# Substitutions in a minibinder against a bacterial GON domain-containing protein

The target was a bacterial GON domain-containing protein.

Target sequence: MNYELEKKYHISYCGSYCHICDWHTGKIRKTFQLASDMIDNLALKKQIGNKLDIERFKEGLRNLANSSICPGCKAEAGVRKPDEDRCRIRQCCYNKNFDLCNECSDFPCETLKSNPGVIKFRCIENLQEIKQKGLREWIDRQWKNYVTEPIEQ

Starting binder sequence: QNYTQADFERFLRENADKFTPSEQDLQRRQFSDYLRALAAAGGNKDARDRALVAYMRAATQDFYDSKAIRQFLYNMKQ

The two are predicted to dock like this:
């Protein structure tokens, strides 16, 4: 495992890991491809009646089945002008030449603490753990947990 | 240590029962694209790193539910 390369490309600036992200791994897209394929042959009206607008539901599944694969935050670093980039965290790290927010003396800053995605995915805790236990140990634990866990279809 | 065509072919043989012929053809194309990009990069470290990342992304995207592929990617490169 090239641990510094993983930091550079697959650990987001804010502390998420692309290899366990359902948008990056294609799990979302493949899950809803399977769901869409299954329901094409079902008599949904007979099974669930009028509780659901069946055509809009099928359209929603197709949209998720054809959703874009997330390339990761660092694939898009510096691609957009600062005022066109939706991610302030990416802008900040890119401009300061940091790979991770835990390289900043202000870590964890209010921009991190107030971001709902950062909170939801425990990104600050990840970055703290990387600082405390080291990059290699943190990555190996992500792969151990991720590779050894069954993936349900 | 970089993975070679021989390392990849060993992986395919050891895991032949886990993939369809169509999936194996896709894996061969993905690894061939990687080796071609690596050769084009020469001694340029950034280009070599991008070639590896592009392969890891493509293999992850198409085979995320394969423990064999995930282990192969983990064992790739330092």
């Amino acid at each position: 495992m090239n641990y510094e390369l993983e930091k550079k490309y697959h650990i987001s600036y804010c502390g998420s890991y692309c290899h366990i992200c359902d948008w990056h791994t294609g799990k979302i897209r493949k899950t809803f491809q399977l769901a869409s394929d299954m329901i094409d042959n079902l008599a949904l009206k007979k099974q669930i009646g009028n509780k659901l607008d069946i055509e809009r539901f099928k359209e929603g599944l197709r949209n998720l089945a054809n959703s874009s694969i997330c390339p990761g935050c660092k694939a898009e670093a510096g691609v957009r002008k600062p005022d066109e980039d939706r991610c302030r965290i990416r802008q900040c790290c890119y401009n300061k030449n940091f790979d991770l927010c835990n390289e900043c003396s202000d870590f964890p800053c209010e921009t991190l603490k107030s971001n709902p995605g950062v909170i939801k995915f425990r990104c600050i805790e990840n970055l703290q753990e990387i600082k405390q236990k080291g990059l290699r140990e943190w990555i190996d634990r992500q792969w151990k947990n991720y590779v050894t866990e069954p993936i349900e279809q | 240590q970089n993975y070679t065509q021989a390392d990849f072919e060993r992986f395919l043989r050891e895991n032949a029962d886990k993939f369809t012929p169509s999936e194996q053809d896709l894996q061969r194309r993905q690894f061939s694209d990687y080796l071609r990009a690596l050769a084009a990069a020469g001694g340029n470290k950034d280009a070599r790193d991008r070639a590896l990342v592009a392969y890891m992304r493509a293999a992850t995207q198409d085979f995320y539910d394969s423990k064999a592929i995930r282990q192969f990617l983990y064992n790739m490169k330092q």

All structures and effects on binding were computed, not measured, with each call resting on a structure prediction model's assessment of the interface.

Mutant 1. The binder received Arg50→Pro + Leu52→Ala + Arg57→Val + Tyr64→Pro. On the target, Arg50 had grazed Tyr9, Leu52 had touched Leu5, Arg57 had met Pro71, and Tyr64 had covered Thr25, Lys27 and Lys30. The mutant ranked far lower than the starting design, which remained the incumbent. It could not be placed reliably, perhaps because proline disturbed helix 3 while several contacting side chains shrank.

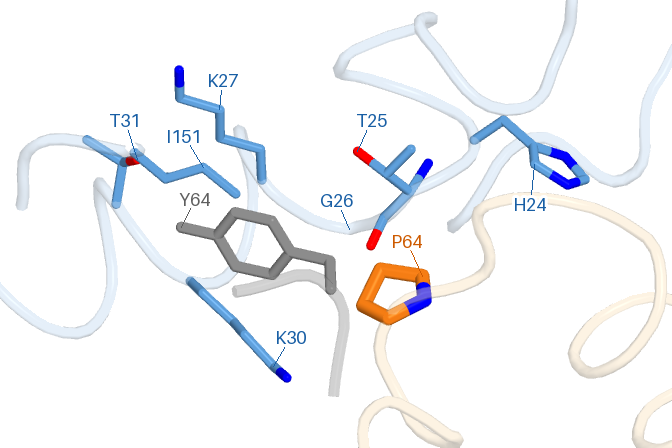
Tyr64→Pro near target Thr25, Lys27 and Lys30, with the old side chain gray, the new one orange and target residues blue. Throughout, dashed lines are the polar contacts of just the one model drawn; the text follows the consensus of the predictions, so the two can differ.

Mutant 2. Next came Val53→Glu + Arg57→Lys + Asp62→Asn. Val53 had nestled against target Leu5, Tyr9 and His10, and Arg57 against target Pro71, while Asp62 had no steady partner. The set was predicted to be very harmful. No dependable pose emerged. Putting a charge into valine's largely nonpolar site was a plausible cause, though it was not tested alone.

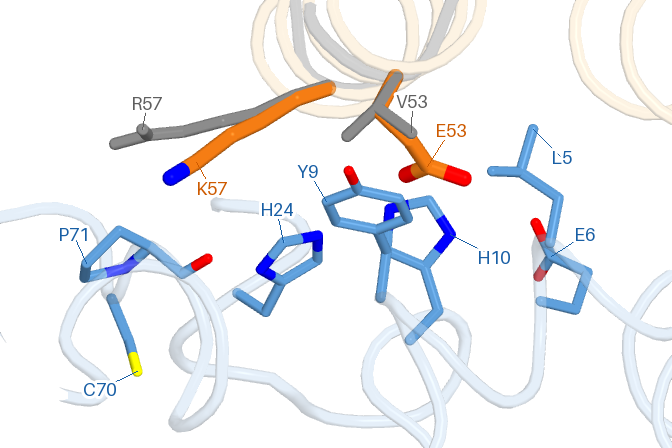
Val53→Glu + Arg57→Lys near target Leu5, Tyr9, His10 and Pro71.

Mutant 3. This mutant combined Asp62→Arg + Tyr74→Ala + Gln78→Asp. Tyr74, in helix 4, had rested against target Met1 and Trp143 and hydrogen-bonded to Asp140 and the Met1 backbone; the other two had made little or no contact. By the score, the result was far inferior. Its position on the target was uncertain, with loss of the well-connected aromatic ring the leading suspect.

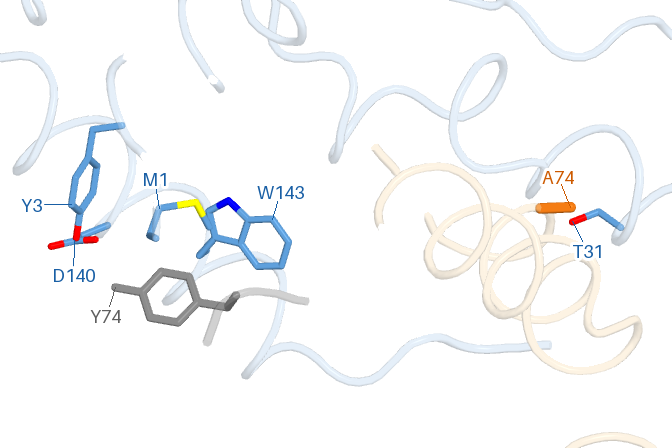
Tyr74→Ala near target Met1, Asp140 and Trp143.

Mutant 4. The substitutions were Arg57→Asn + Lys67→Arg + Gln78→Asn. Arg57, in helix 3, had leaned on target Pro71, while Lys67 and Gln78 had brushed the target's C-terminal and N-terminal ends, respectively. This mutant ranked higher and became the incumbent. Asn57 hydrogen-bonded to target His10 and His24, whereas Arg67 and Asn78 had no steady contacts. Elsewhere, binder Asp62 gained a backbone bond to target Thr25, and binder Thr60 and Tyr64 lost packing. A short amide probably suited the histidines, although three substitutions shared the gain.

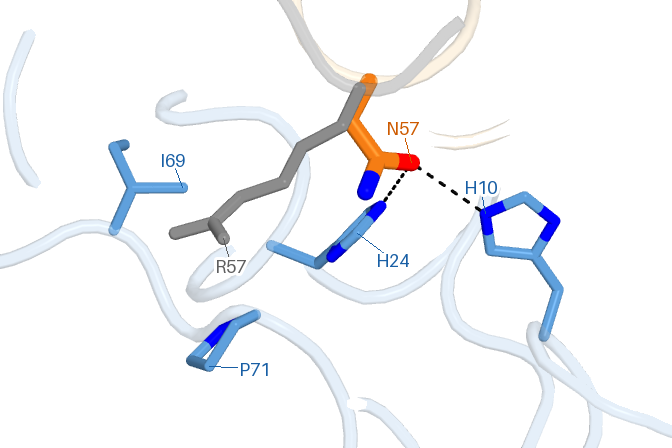
Arg57→Asn near target His10, His24 and Pro71.

Mutant 5. The new incumbent received Leu52→Val + Asn57→Leu + Asp62→Met + Arg70→Thr. The old residues had contacted, in order, target Leu5, the two histidines, the Thr25 region and Val147. The interface deteriorated sharply, and no trustworthy pose remained. Leucine could not supply asparagine's side-chain hydrogen bonds, which was one of several possible causes.

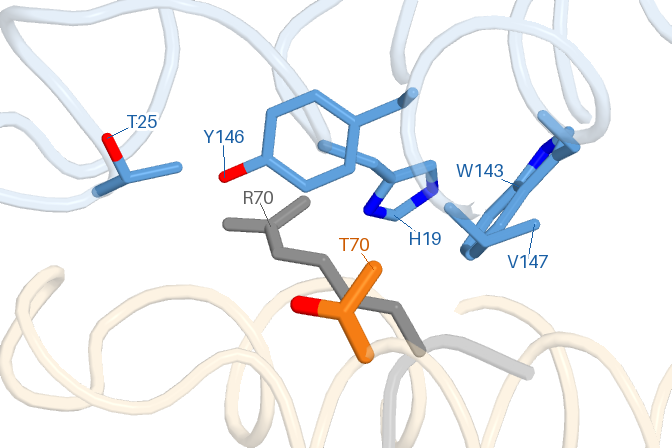
Arg70→Thr near target His19, Tyr146 and Val147.

Mutant 6. Asn57→Val + Thr60→Asn + Met76→Val replaced the histidines' partner, a threonine lightly touching target His19 and Thr25, and a loop residue contacting target Met1 and Asn2. Together they were expected to hurt greatly. The model found no convincing placement, possibly again because position 57 had lost its polar group.

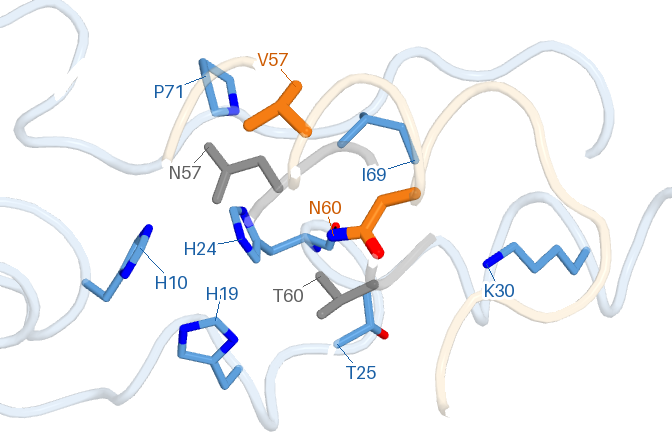
Asn57→Val + Thr60→Asn near target His10, His19, His24 and Thr25.

Mutant 7. Met56→Lys changed a helix 3 residue that had lain against target His10. It was predicted to be harmless but no improvement, and was not kept. Lys56 formed a salt bridge with target Glu6, and binder Thr60 and Tyr64 regained packing. Losses at target His24 and the Thr25 backbone may have offset those gains.

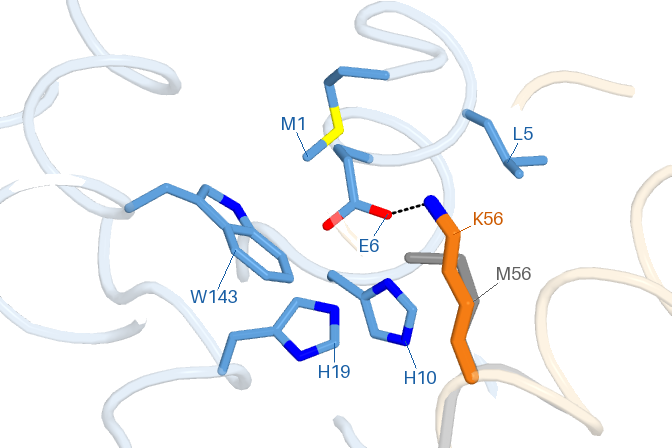
Met56→Lys near target Glu6 and His10.

Mutant 8. Asp62→Ala trimmed a helix 3 residue that had bonded to the target's Thr25 backbone and touched Gly26 and Lys30. The substitution was predicted to be helpful and was carried forward. The Ala62 backbone hydrogen-bonded to target Lys30, and binder Thr60, Gln61 and Tyr64 closed around target Thr25, although Asn57 lost some packing. A small, helix-favoring residue may have let this stretch settle more snugly.

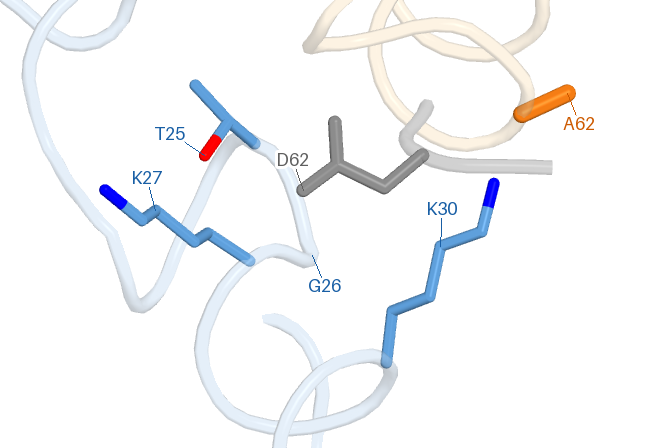
Asp62→Ala near target Thr25, Gly26 and Lys30.

Mutant 9. Asn57→Arg + Asp65→Ser + Asn75→Asp followed. Asn57 had bridged target His10 and His24, Asp65 had lacked a steady contact, and Asn75 had skimmed target Met1. The mutant ranked lower. Arg57 bonded to His10 but merely rested against His24, and the other new residues contributed little contact. Losing the bridge was a likely cost.

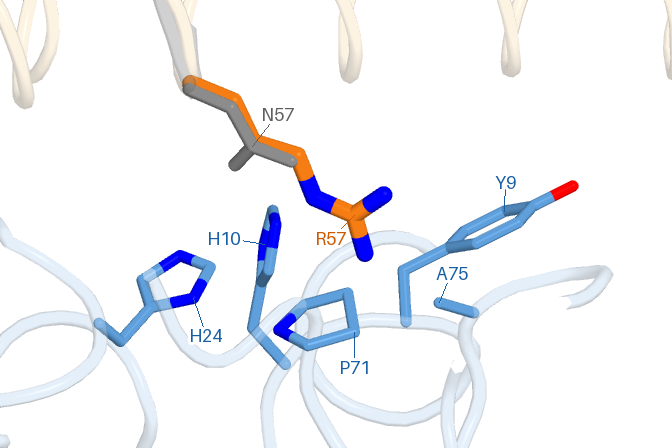
Asn57→Arg near target His10, His24 and Pro71.

Mutant 10. Gln30→Leu altered a helix 2 position with no stable target contact. The ranking was essentially unchanged, so the incumbent stayed. Leu30 also remained off the interface, which probably explained the tie despite some reshuffling of contacts along binder helix 4.

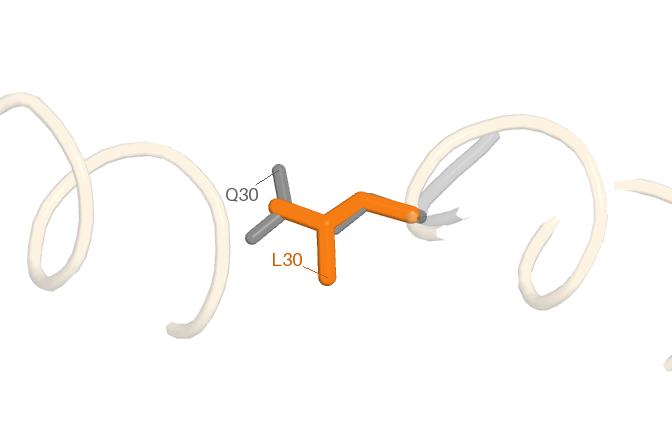
Gln30→Leu, with no target residue close enough to be drawn.

Mutant 11. In Val53→Leu + Leu73→Met + Asn78→Ser, the valine had sat among target Leu5, Tyr9 and His10, the leucine had grazed target Trp143, and the asparagine's backbone had bonded to target Asn2. The modelled interface deteriorated greatly. Leu53 kept the same neighbors and Met73 pressed against Trp143, but Ser78 lost the Asn2 bond. Binder Asp46 lost its salt bridge to target Lys8, and binder Met56 and Gln61 also lost contacts. The bulkier Leu53 may have displaced helix 3.

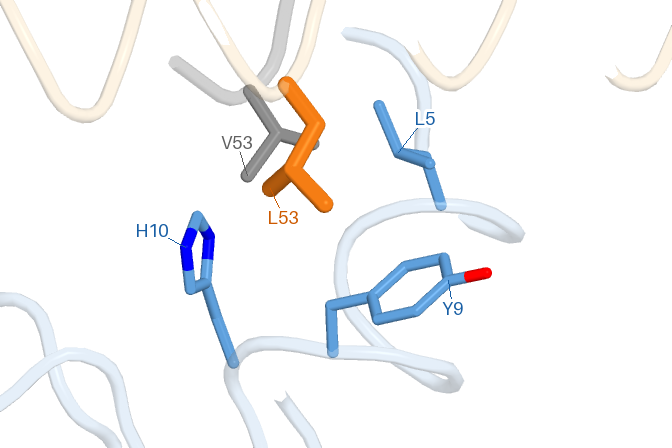
Val53→Leu near target Leu5, Tyr9 and His10.

Mutant 12. Asn57→Arg alone replaced the amide bonded to target His10 and His24. This mutant was inferior by the score. Arginine lay against His24 without either hydrogen bond, and binder Met56 lost contact with His10. The single substitution isolated a preference for asparagine over arginine, probably reflecting its fit between the histidines.

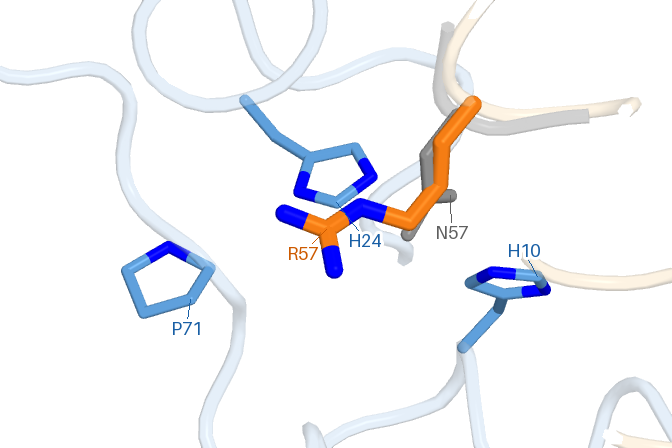
Asn57→Arg beside target His10, His24 and Pro71.

Mutant 13. Asp65→Ile changed a loop residue with no steady target partner. It was expected to hurt. Ile65 only brushed target Ile151, while binder Gln61 slipped off target Thr25. The hydrophobic side chain apparently gained little burial and may have altered the loop's shape.

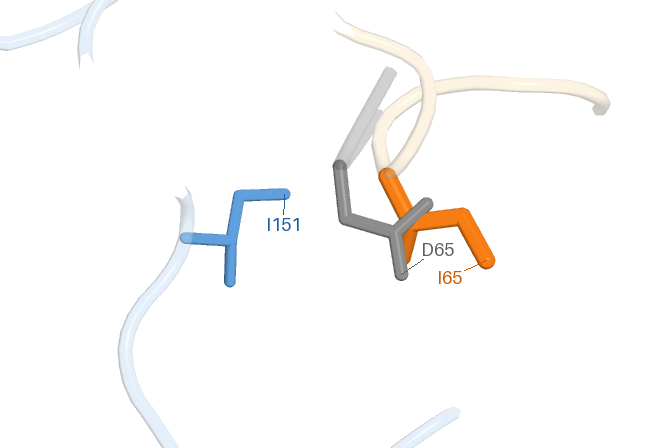
Asp65→Ile near target Ile151.

Mutant 14. The next set was Asp46→Phe + Asn57→His + Ala62→Ile + Leu73→His. The old residues had engaged target Lys8, the histidine pair, Lys30 and, faintly, Trp143. The combination ranked lower. On the target, Phe46 reached Leu5, His57 bonded to the Pro71 backbone, Ile62 grazed Thr25, and His73 bonded to Tyr146. These contacts seemingly did not repay the lost Lys8 salt bridge and hydrogen bonds to His10, His24 and Lys30.

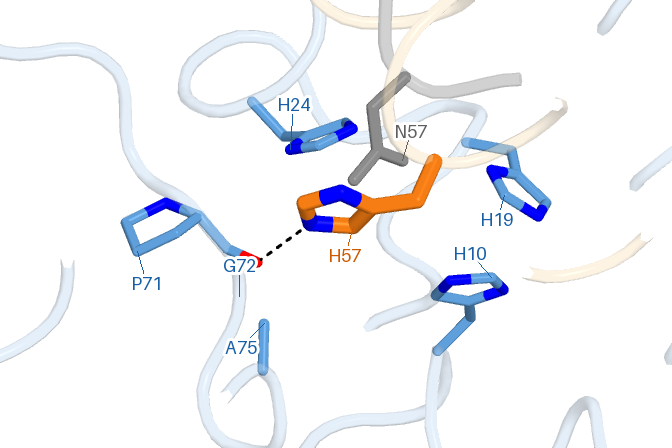
Asn57→His near target His10, His24 and Pro71.

Mutant 15. Tyr74→His exchanged the ring that had contacted target Met1, Asp140 and Trp143. The substitution was predicted to be highly harmful. His74 still touched Met1 and Trp143 and bonded to Asp140, but the backbone bond to Met1 and packing against Asp140 disappeared, as did binder Met56's contact with target His10. Tyrosine's longer reach probably helped hold this region in register.

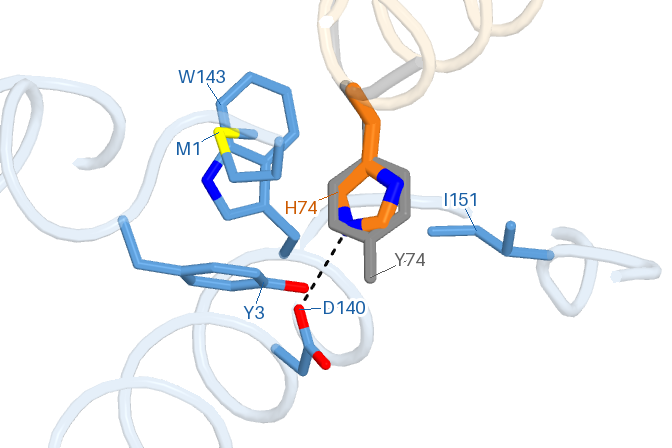
Tyr74→His near target Met1, Tyr3, Asp140 and Trp143.

Mutant 16. This mutant carried Thr20→Ser + Gln27→Leu + Leu52→Asn + Met76→Leu. The first two positions had no steady contacts, Leu52 had touched target Leu5, and Met76 had bonded through its backbone to target Met1 and Asn2. Superior by the score, it became the incumbent. Ser20 and Leu27 stayed off the interface, Asn52 scarcely reached Leu5, and Leu76 kept the Met1 bond while resting against Asn2. Binder Asp49 gained contact with target Tyr9. These small shifts did not clearly explain the gain.

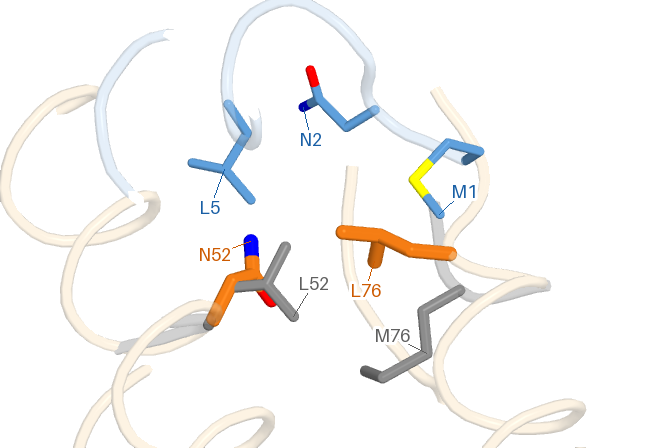
Met76→Leu + Leu52→Asn near target Met1, Asn2 and Leu5.

Mutant 17. Tyr64→Asp + Arg70→Ala + Leu73→Trp + Tyr74→Ile spanned helix 4 and the preceding loop. On the target, Tyr64 had covered Thr25, Lys27 and Lys30, Arg70 had engaged His19 and Val147, Leu73 had skimmed Trp143, and Tyr74 had contacted Met1, Tyr3, Asp140 and Trp143. The mutant ranked far lower. No reliable arrangement was found, plausibly because both tyrosines and the arginine were removed at once.

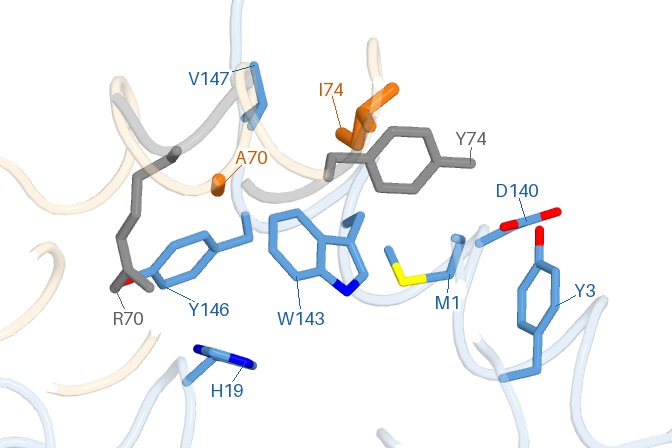
Tyr74→Ile + Arg70→Ala near target Met1, His19, Asp140, Trp143 and Val147.

Mutant 18. The substitutions were Asp49→Gln + Arg50→Met + Asn52→Glu + Asn78→Gln. Asp49 had lain against target Leu5 and Tyr9, while the others had made only glancing contacts near the target's N-terminus. The set was expected to hurt substantially. Gln49 and Glu52 met Leu5 and Met50 met Tyr9, but Gln78 had no steady partner. Binder Tyr74 lost its bond to target Tyr3, and binder Leu76 its packing against target Asn2. That loosening may have contributed, though the contacts did not fully explain so large a drop.

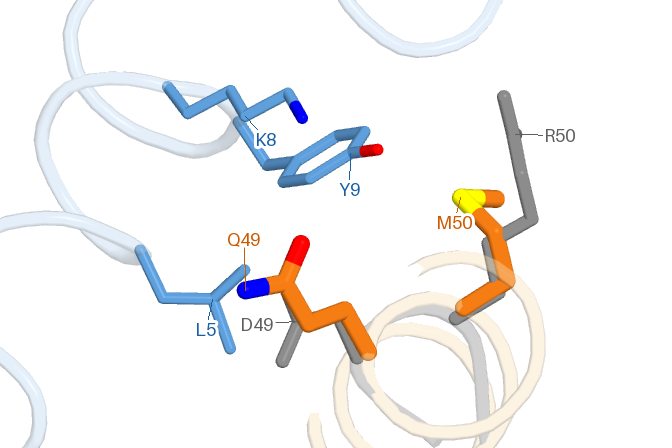
Asp49→Gln + Arg50→Met near target Leu5, Lys8 and Tyr9.

The best design was mutant 16, which ranked far higher than the start and had a confidently predicted interface. It carried Thr20→Ser + Gln27→Leu + Leu52→Asn + Arg57→Asn + Asp62→Ala + Lys67→Arg + Met76→Leu + Gln78→Asn.

Final binder sequence: QNYTQADFERFLRENADKFSPSEQDLLRRQFSDYLRALAAAGGNKDARDRANVAYMNAATQAFYDSRAIRQFLYNLKN

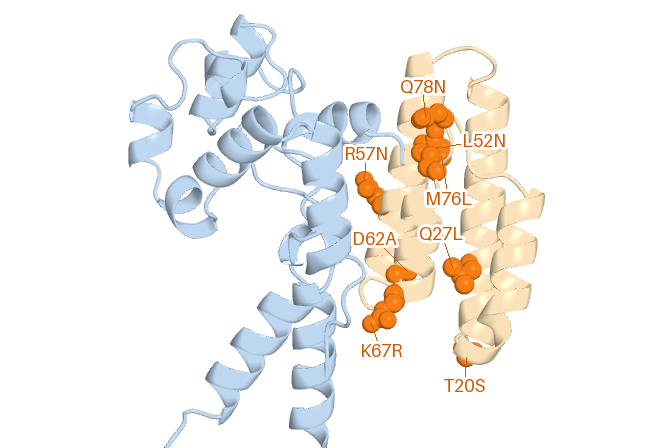
The final complex, with the target pale blue, the binder pale orange and side chains that differ from the start as orange spheres.

Along binder helix 3, the predictions favored a short amide at 57 to bridge target His10 and His24, and a small alanine at 62 beside target Thr25 and Lys30. The best design also kept compact Val53 against target Leu5, Tyr9 and His10, acidic Asp46 opposite target Lys8, aromatic Tyr64 over target Thr25, Lys27 and Lys30, and long Arg70 reaching target His19 and Val147, although these were only changed in combination. In helix 4, the predictions strongly favored tyrosine at 74, packing against target Met1 and Trp143 while hydrogen-bonding to Tyr3 and Asp140. The backbone of binder residue 76 added a further hold on Met1.

The predictions disfavored arginine at 57, isoleucine at 65 and especially histidine at 74. They also disfavored combinations that introduced prolines, put a larger or charged residue at 53, or made 57 nonpolar. New packing generally did not compensate for lost hydrogen bonds.